# Side-chain edits at the interface of a minibinder and a TfoX N-terminal domain protein

The target was a TfoX N-terminal domain-containing protein from Pseudomonadota, possibly a single domain of the full protein. Its binding site spanned strands and neighboring loops, where aromatic and methionine side chains lay among charged ones.

Target sequence: MRARSEYLDWLIDELAPLGPIRARRMFGAWGLYCDEAFFAIVDDDVLYLKADDVSRAAFVAAATRPFSYAVRGKTQTMSYYTLPDAALDDTSELLRWARTAFEAALRAQATKRKS

Starting sequence of the 76-residue helical minibinder: GLSPEEKAAKKEIEKMEANAPKPEEAKDPNQLTKEDYAMFIELLEKGDADDRKLMALWYAKSYGVYPEAFYSLLNP

Structure prediction before any mutation:
Amino acid sequence: MRARSEYLDWLIDELAPLGPIRARRMFGAWGLYCDEAFFAIVDDDVLYLKADDVSRAAFVAAATRPFSYAVRGKTQTMSYYTLPDAALDDTSELLRWARTAFEAALRAQATKRKS
Amino acid sequence: GLSPEEKAAKKEIEKMEANAPKPEEAKDPNQLTKEDYAMFIELLEKGDADDRKLMALWYAKSYGVYPEAFYSLLNP
Repeated sequence: MRARSEYLDWLIDELAPLGPIRARRMFGAWGLYCDEAFFAIVDDDVLYLKADDVSRAAFVAAATRPFSYAVRGKTQTMSYYTLPDAALDDTSELLRWARTAFEAALRAQATKRKS
Repeated sequence: GLSPEEKAAKKEIEKMEANAPKPEEAKDPNQLTKEDYAMFIELLEKGDADDRKLMALWYAKSYGVYPEAFYSLLNP
């Protein structure tokens, strides 16, 4: 069982204005939910925020990096992007990016319910 | 609603969950537990294609291979 880091505890406190935050242990990482919508991963004290077709351009324009992993010898990327470095020192920016991720998670849930 | 591929993956994940250890029983930091598979089912039911990729990549990170039921989730 992996203990929660001080970074994760800090993130949860900073993100509280977004809504009810729940961190769930994910093997090797942490998954973050807001209002029961999965919107972020914290892996090795790096925050990755969910993006979709609506929001991805903003993450790319901020020069963030997508989460990636090699599978069957091919690199797979996911639409989860690092937090821009400047946002770590600016609570309003941190919340803005996190809200962007939360909105992507809500859109994913709405699309799934329709299909 | 789940596609036929997603339904097949859910059935396979449910089998894996039934055979997986509880979190307190896991012997190996890399071993997936019943809680991990329950999260996979939640992501499959409520998430989008990228959430399902996350699930499959997480399995591959732990075991070095994909379950066959996950293959179509990674190759759109």

At the start, binder helix 2 lay against target R24, M26 and F38, while helix 3 crossed target I41, Y69 and M78. Each trial edited the running best and was compared with it. All structures and binding effects were computed, so they are predictions rather than measurements.

## Helices 2 and 3 across the target's strands

Trial 1 combined M39N and L43V in helix 2. Binder M39 had rested on target R24 and M26, and binder L43 on target F38. The pair pushed predicted binding upward and was carried forward. N39 kept the methionine's partners and added a hydrogen bond to the backbone of target R25, while V43 touched target M26 as well as F38. An amide pairing with a strand's backbone was a plausible source of the gain, although this trial did not separate the edits.

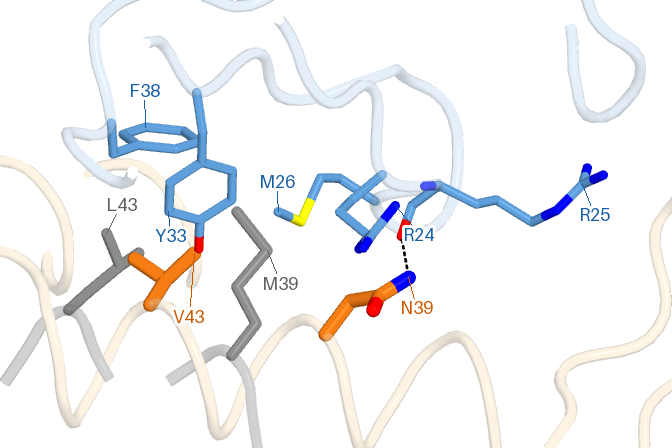
Binder edits M39N and L43V beside target R24, R25, M26 and F38, with old side chains in gray, new ones in orange and target residues in blue. These views use one predicted model apiece and draw its polar contacts as dashes; the text follows the consensus of the predictions, so the two can differ.

Trial 2 made E42K and L44V in helix 2 and L54S in helix 3. Binder E42 had formed a salt bridge with target R22, L44 had grazed target K112, and L54 had nestled among target F38, I41, F67, M78 and Y80. If these edits were made, binding would probably be severely compromised, so they were dropped. The variant could not be placed reliably on the target. A small polar serine likely suited the hydrophobic cluster poorly, but reversing the charge beside target R22 may also have mattered.

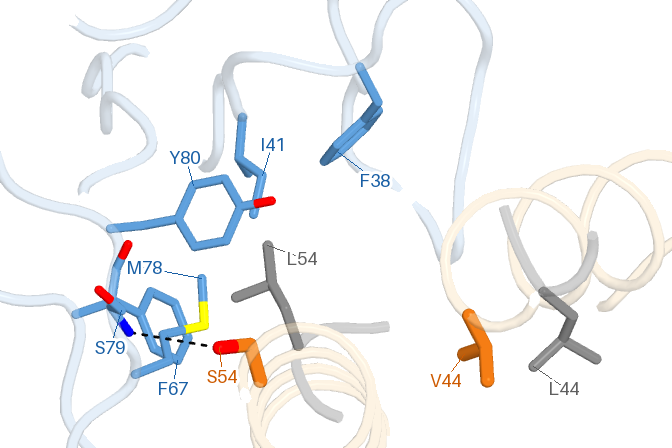
Binder edits L54S and L44V, with target F38, I41, F67, M78 and Y80.

Trial 3 made R52K in helix 3, where the arginine had sat near the like charge of target K112. The variant's predicted grip loosened, and R52 stayed. The lysine found no lasting partner, and binder N39 and V43 lost contact with target M26. The local contacts did not explain why arginine fared better.

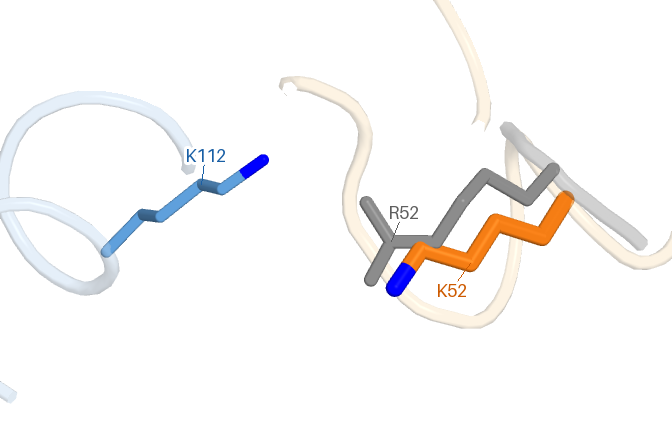
Binder edit R52K, with target K112.

## Helix 3 and the binder's loops

Trial 4 paired D28H, at a loop position without a stable target contact, with W58L in helix 3. The tryptophan had lain against target A29, I41, D43, Y48 and F67. This variant was predicted to be the stronger binder and became the running best. L58 retained target A29, I41 and F67, H28 stayed unengaged, and binder S62 gained a hydrogen bond to the backbone of target G28. Leucine may have filled the nonpolar part of the site with less crowding, though its effect was not isolated.

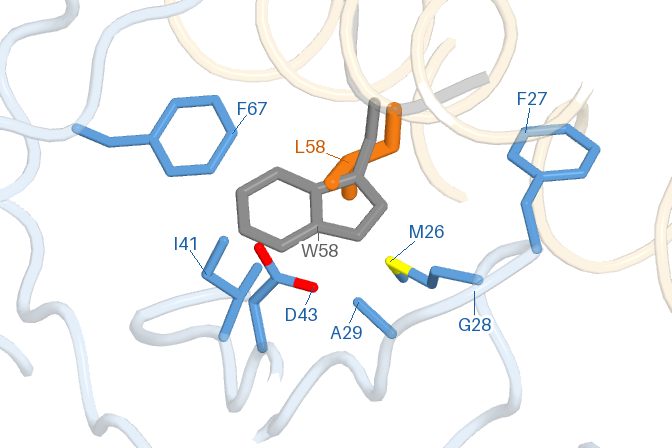
Binder edit W58L, with target G28, A29, I41, D43 and F67.

Trial 5 made Y66L in the loop after helix 3, where the tyrosine had leaned on target V71. The edit moved computed binding upward and was kept. Leucine only brushed that valine, but binder A60 now met target Y69. The smaller side chain perhaps let the neighboring helix settle closer.

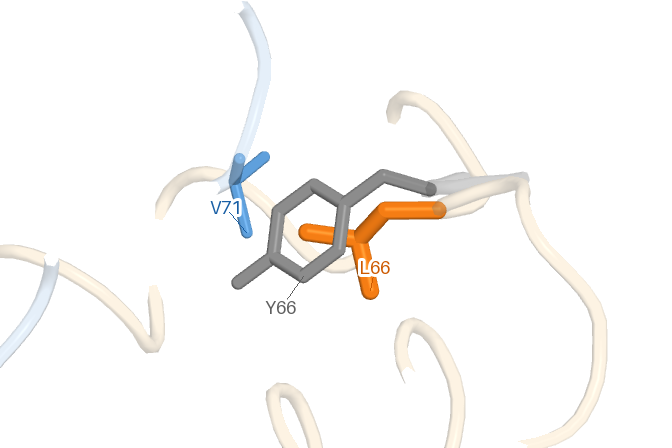
Binder edit Y66L, with target V71.

Trial 6 combined R52K and K61R in helix 3. Binder R52 had been near target K112, while K61 had formed salt bridges with target D43 and D44 and rested on target Y69. With these edits, binding would probably be about the same, and neither was kept. K52 remained near target K112, and R61 held target D43 and Y69 but not D44. New hydrogen bonds to target R2 and the F27 backbone may have offset losses elsewhere.

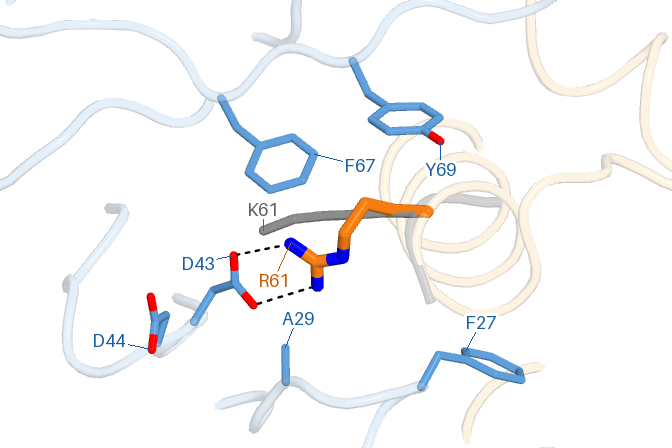
Binder edit K61R, with target D43, D44, F67 and Y69.

Trial 7 made L32A in the loop before helix 2, where the leucine had touched target F27. The modeled grip tightened, and the edit was carried forward. Alanine still reached F27, binder Y37 joined it there, and binder D36 hydrogen-bonded to the F27 backbone. Binder E35 also met target R25. Trimming the side chain probably let the start of helix 2 close around the target loop.

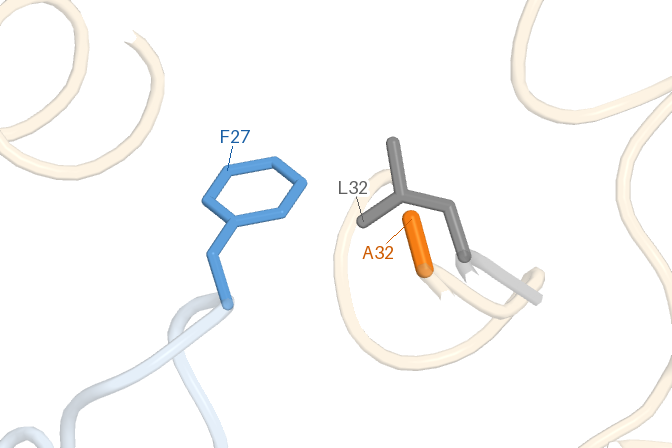
Binder edit L32A, with target F27.

Trial 8 made R52W and L57S in helix 3. Binder R52 had neighbored target K112, and L57 had covered target F67, Q76 and M78. The variant was predicted to be the weaker binder and was set aside. W52 only skimmed target K112, S57 retained just target M78, and binder K53 lost its hydrogen bond to target Q76. Lost nonpolar coverage was a likely cause, but position 52 had already proved sensitive on its own.

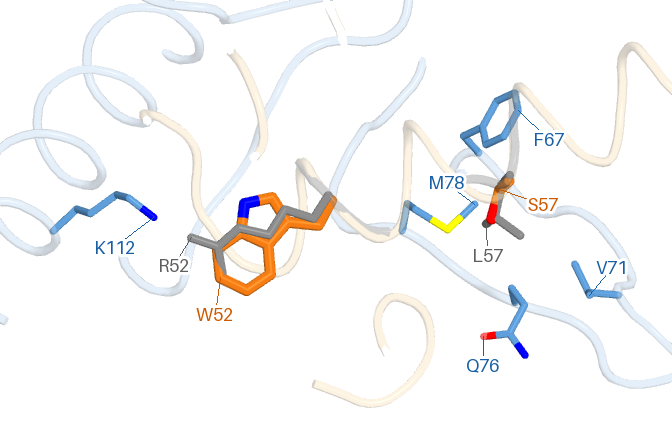
Binder edits L57S and R52W, with target F67, Q76, M78 and K112.

Trial 9 combined D48E, in the loop before helix 3, with K61W. Binder D48 had paired with target K50 and touched A108, while binder K61 had engaged target D43, D44 and Y69. The edits drove predicted binding sharply downward and were dropped. E48 kept its salt bridge but left target A108. W61 stayed on target Y69 and exchanged its salt bridges for a hydrogen bond to target D43. Binder D51, L57 and Y71 also lost contacts, suggesting that extra size at one or both positions disturbed the fit.

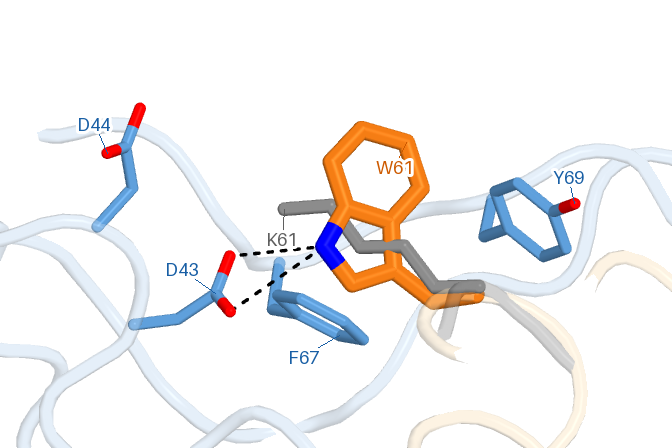
Binder edit K61W, with target D43, D44, F67 and Y69.

## Around target M26, F27 and the N-terminus

Trial 10 made R52D and M55L in helix 3, where the old residues had lain near target K112 and against target M26, respectively. If both were made, binding would probably be little changed, so the running best stood. D52 had no persistent contact, whereas L55 spread over target M26, F27 and F38. Removing a like charge and widening the packing brought no net benefit, though opposing effects could have canceled.

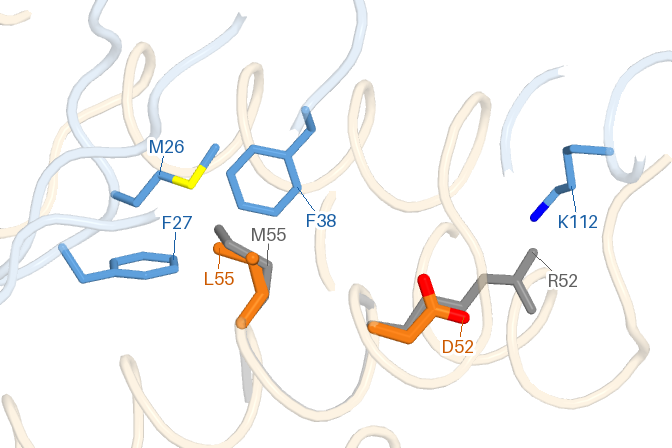
Binder edits M55L and R52D, with target M26, F27, F38 and K112.

Trial 11 combined V43I in helix 2 with A60L and Y63I in helix 3. The old residues had touched target F38, Y69 and F27, respectively. The computed grip neither tightened nor loosened, and the edits were not retained. I43 added target M26 and L60 added target V71, while I63 lost target F27. Either these positions were tolerant or gains balanced losses.

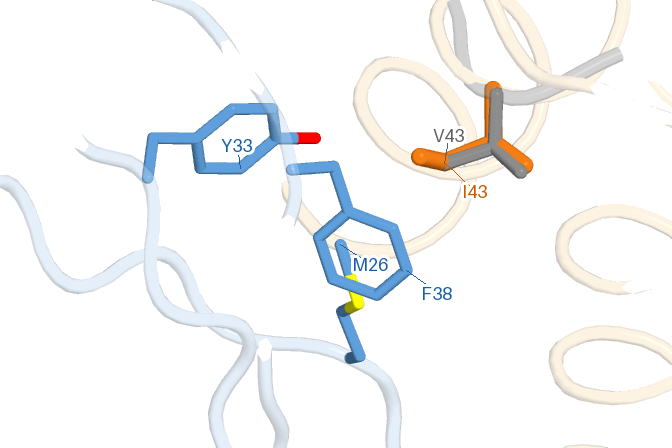
Binder edit V43I, with target M26, Y33 and F38.

Trial 12 made H28N in a binder loop, where the histidine had by then formed a backbone-to-backbone hydrogen bond with target M1. The variant was predicted to be neither stronger nor weaker, and H28 stayed. Asparagine made no steady contact, which suggested that the bond to the target's terminus contributed little.

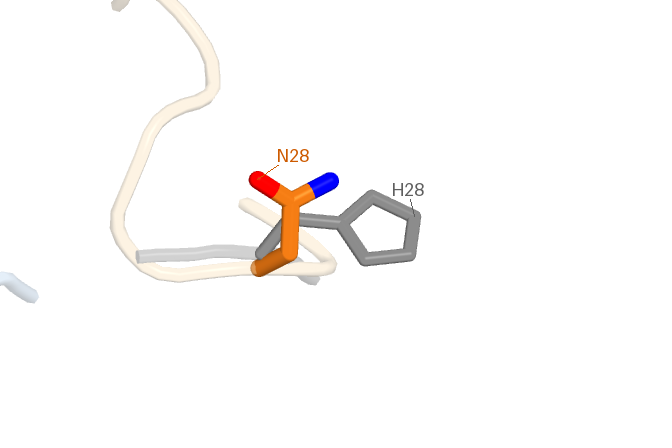
Binder edit H28N, with no target residue near enough to be drawn.

Trial 13 made E45D in helix 2, M55V in helix 3 and Y71D in helix 4. The backbone of binder E45 had bonded to target K112, and M55 had touched target M26. Binder Y71 had lain against target V71 and R72, hydrogen-bonding to the latter. Together the edits pushed predicted binding upward, and all were carried forward. D45 kept the backbone bond, V55 reached target M26 and F27, and D71 formed a salt bridge with target R72. Binder N39 regained target M26, and binder E42 regained target R22 and Y33. Better seating of helix 2 may have helped, but no single edit could be credited.

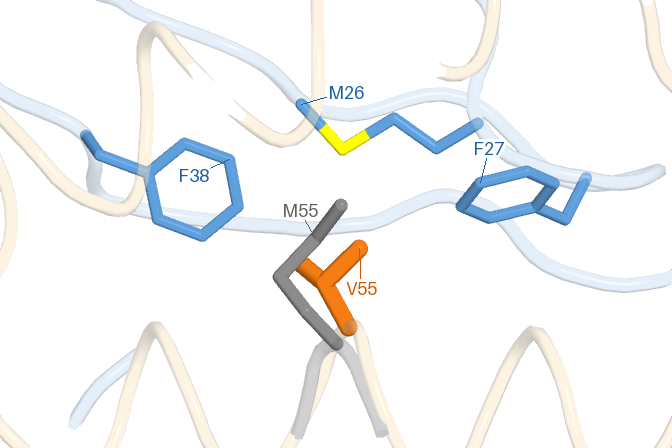
Binder edit M55V, with target M26, F27 and F38.

## The target's Y69 and F38 strands

Trial 14 made K61M, replacing the helix 3 lysine that had paired with target D43 and D44 and rested on target Y69. With this edit, binding would probably be essentially untouched, and K61 was retained. Methionine gave up the salt bridges but lay against target F67 and Y69, and the backbone of binder A60 bonded to that tyrosine. A flexible nonpolar chain could apparently stand in for the charge, so lost salt bridges alone were unlikely to explain trial 9.

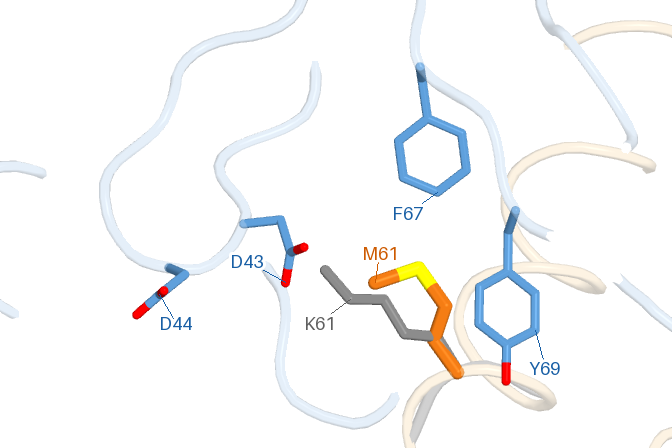
Binder edit K61M, with target D43, D44, F67 and Y69.

Trial 15 combined P23K in a loop, L44P in helix 2 and A60E in helix 3. Binder P23 and L44 had lightly touched target M1 and K112, respectively, and A60 had sat on target Y69. The modeled grip loosened greatly, and the edits were discarded. K23 met target M1, the P44 backbone bonded to target K112, and E60 shifted to target V71. Binder K53 lost its hold on target Q76. Proline may have distorted its helix, or glutamate may have been costly beside a nonpolar surface.

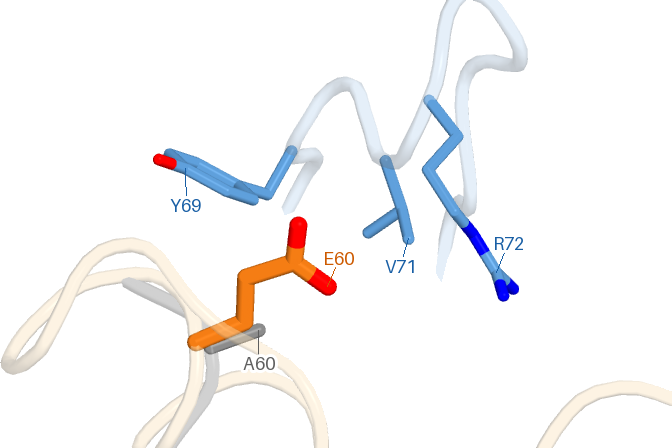
Binder edit A60E, with target Y69, V71 and R72.

Trial 16 made V43L, restoring the starting residue in helix 2, where valine had touched target M26 and F38. The variant was computed to be neither stronger nor weaker, and V43 stayed. Leucine reached the same partners. This tolerance pointed to M39N as the likelier contributor in trial 1, although the surrounding sequence had since changed.

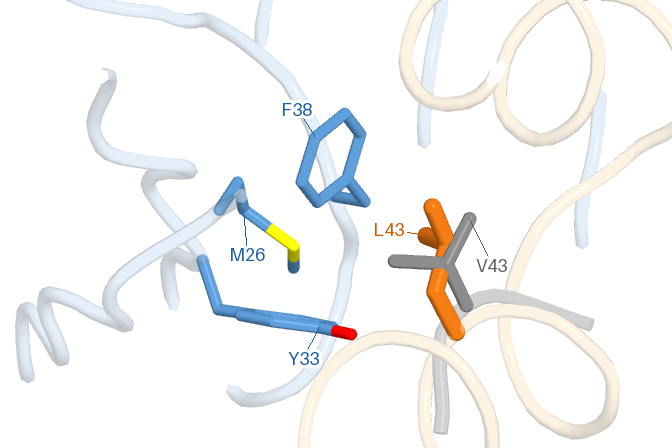
Binder edit V43L, with target M26, Y33 and F38.

## Helix 4 and the target's R72 loop

Trial 17 paired Y63Q with D71Y. Binder Y63 had rested on target F27, and binder D71 had formed a salt bridge with target R72. The pair moved predicted binding essentially nowhere and was not kept. Q63 lost its target contact, while Y71 lay against the arginine and hydrogen-bonded to it. Target R72 seemed to accept either partner, which cautioned against attributing trial 13 to that salt bridge.

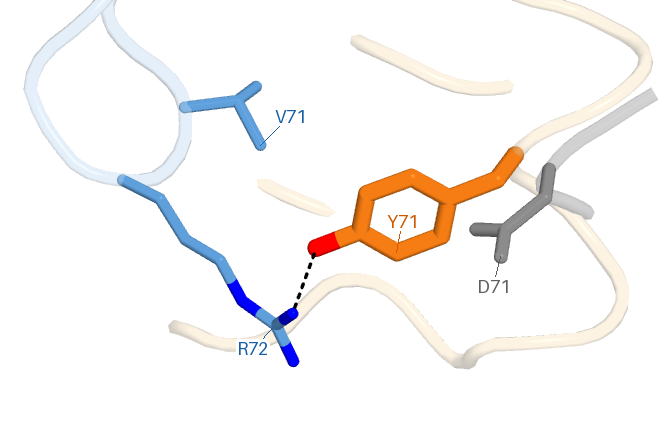
Binder edit D71Y, with target V71 and R72.

Trial 18 made E68K in helix 4, where the glutamate had only grazed target R72. If this edit were made, binding would probably be unaffected, and E68 remained. Lysine made similarly faint contact, so the position was probably too peripheral for its charge to matter.

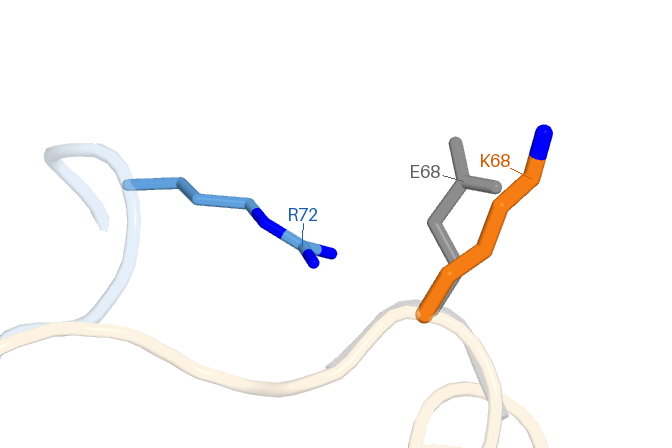
Binder edit E68K, with target R72.

## The interface as a whole

The best design overall came from trial 13 and carried D28H, L32A, M39N, L43V, E45D, M55V, W58L, Y66L and Y71D. Its predicted binding was far better than that of the start, and its interface was modeled with confidence.

Final sequence: GLSPEEKAAKKEIEKMEANAPKPEEAKHPNQATKEDYANFIEVLDKGDADDRKLVALLYAKSYGVLPEAFDSLLNP

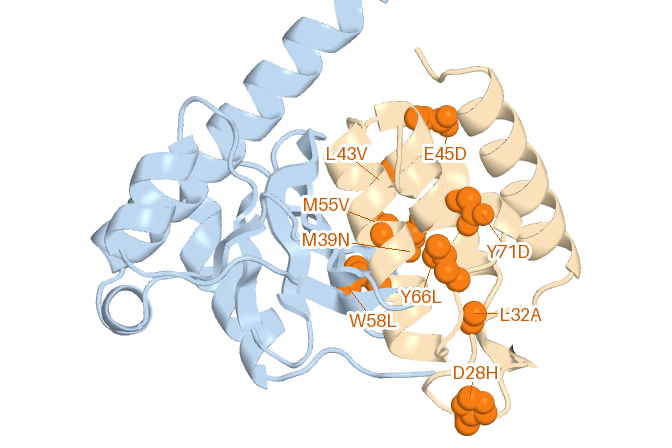
The whole final complex, with the target in pale blue, the binder in pale orange and side chains that differ from the start as orange spheres.

The predictions favored a nonpolar face on helix 3, with binder leucines 54, 57 and 58 covering the patch around target I41, F67 and M78. Around it they favored smaller side chains, most clearly alanine at binder position 32 beside target F27 and leucine at 66 beside target V71. Binder position 43 accepted valine or leucine.

At the rim, the favored design placed binder N39 against the backbone of target R25. It also set acids opposite the target's basic residues: binder E42 faced R22 and R24, and binder D48 and D51 faced K50, though none of these acids was tested alone. Binder position 61 suited a long, flexible side chain, charged or not, and arginine outperformed lysine at 52 when that edit stood alone.

The changes to avoid, each seen only in combination, were serine at binder position 54 or 57, lysine at 42, proline within helix 2, glutamate at 48 or 60, and tryptophan at 61. Overall, the predictions favored keeping the hydrophobic center covered while reducing bulk beside the target's loops.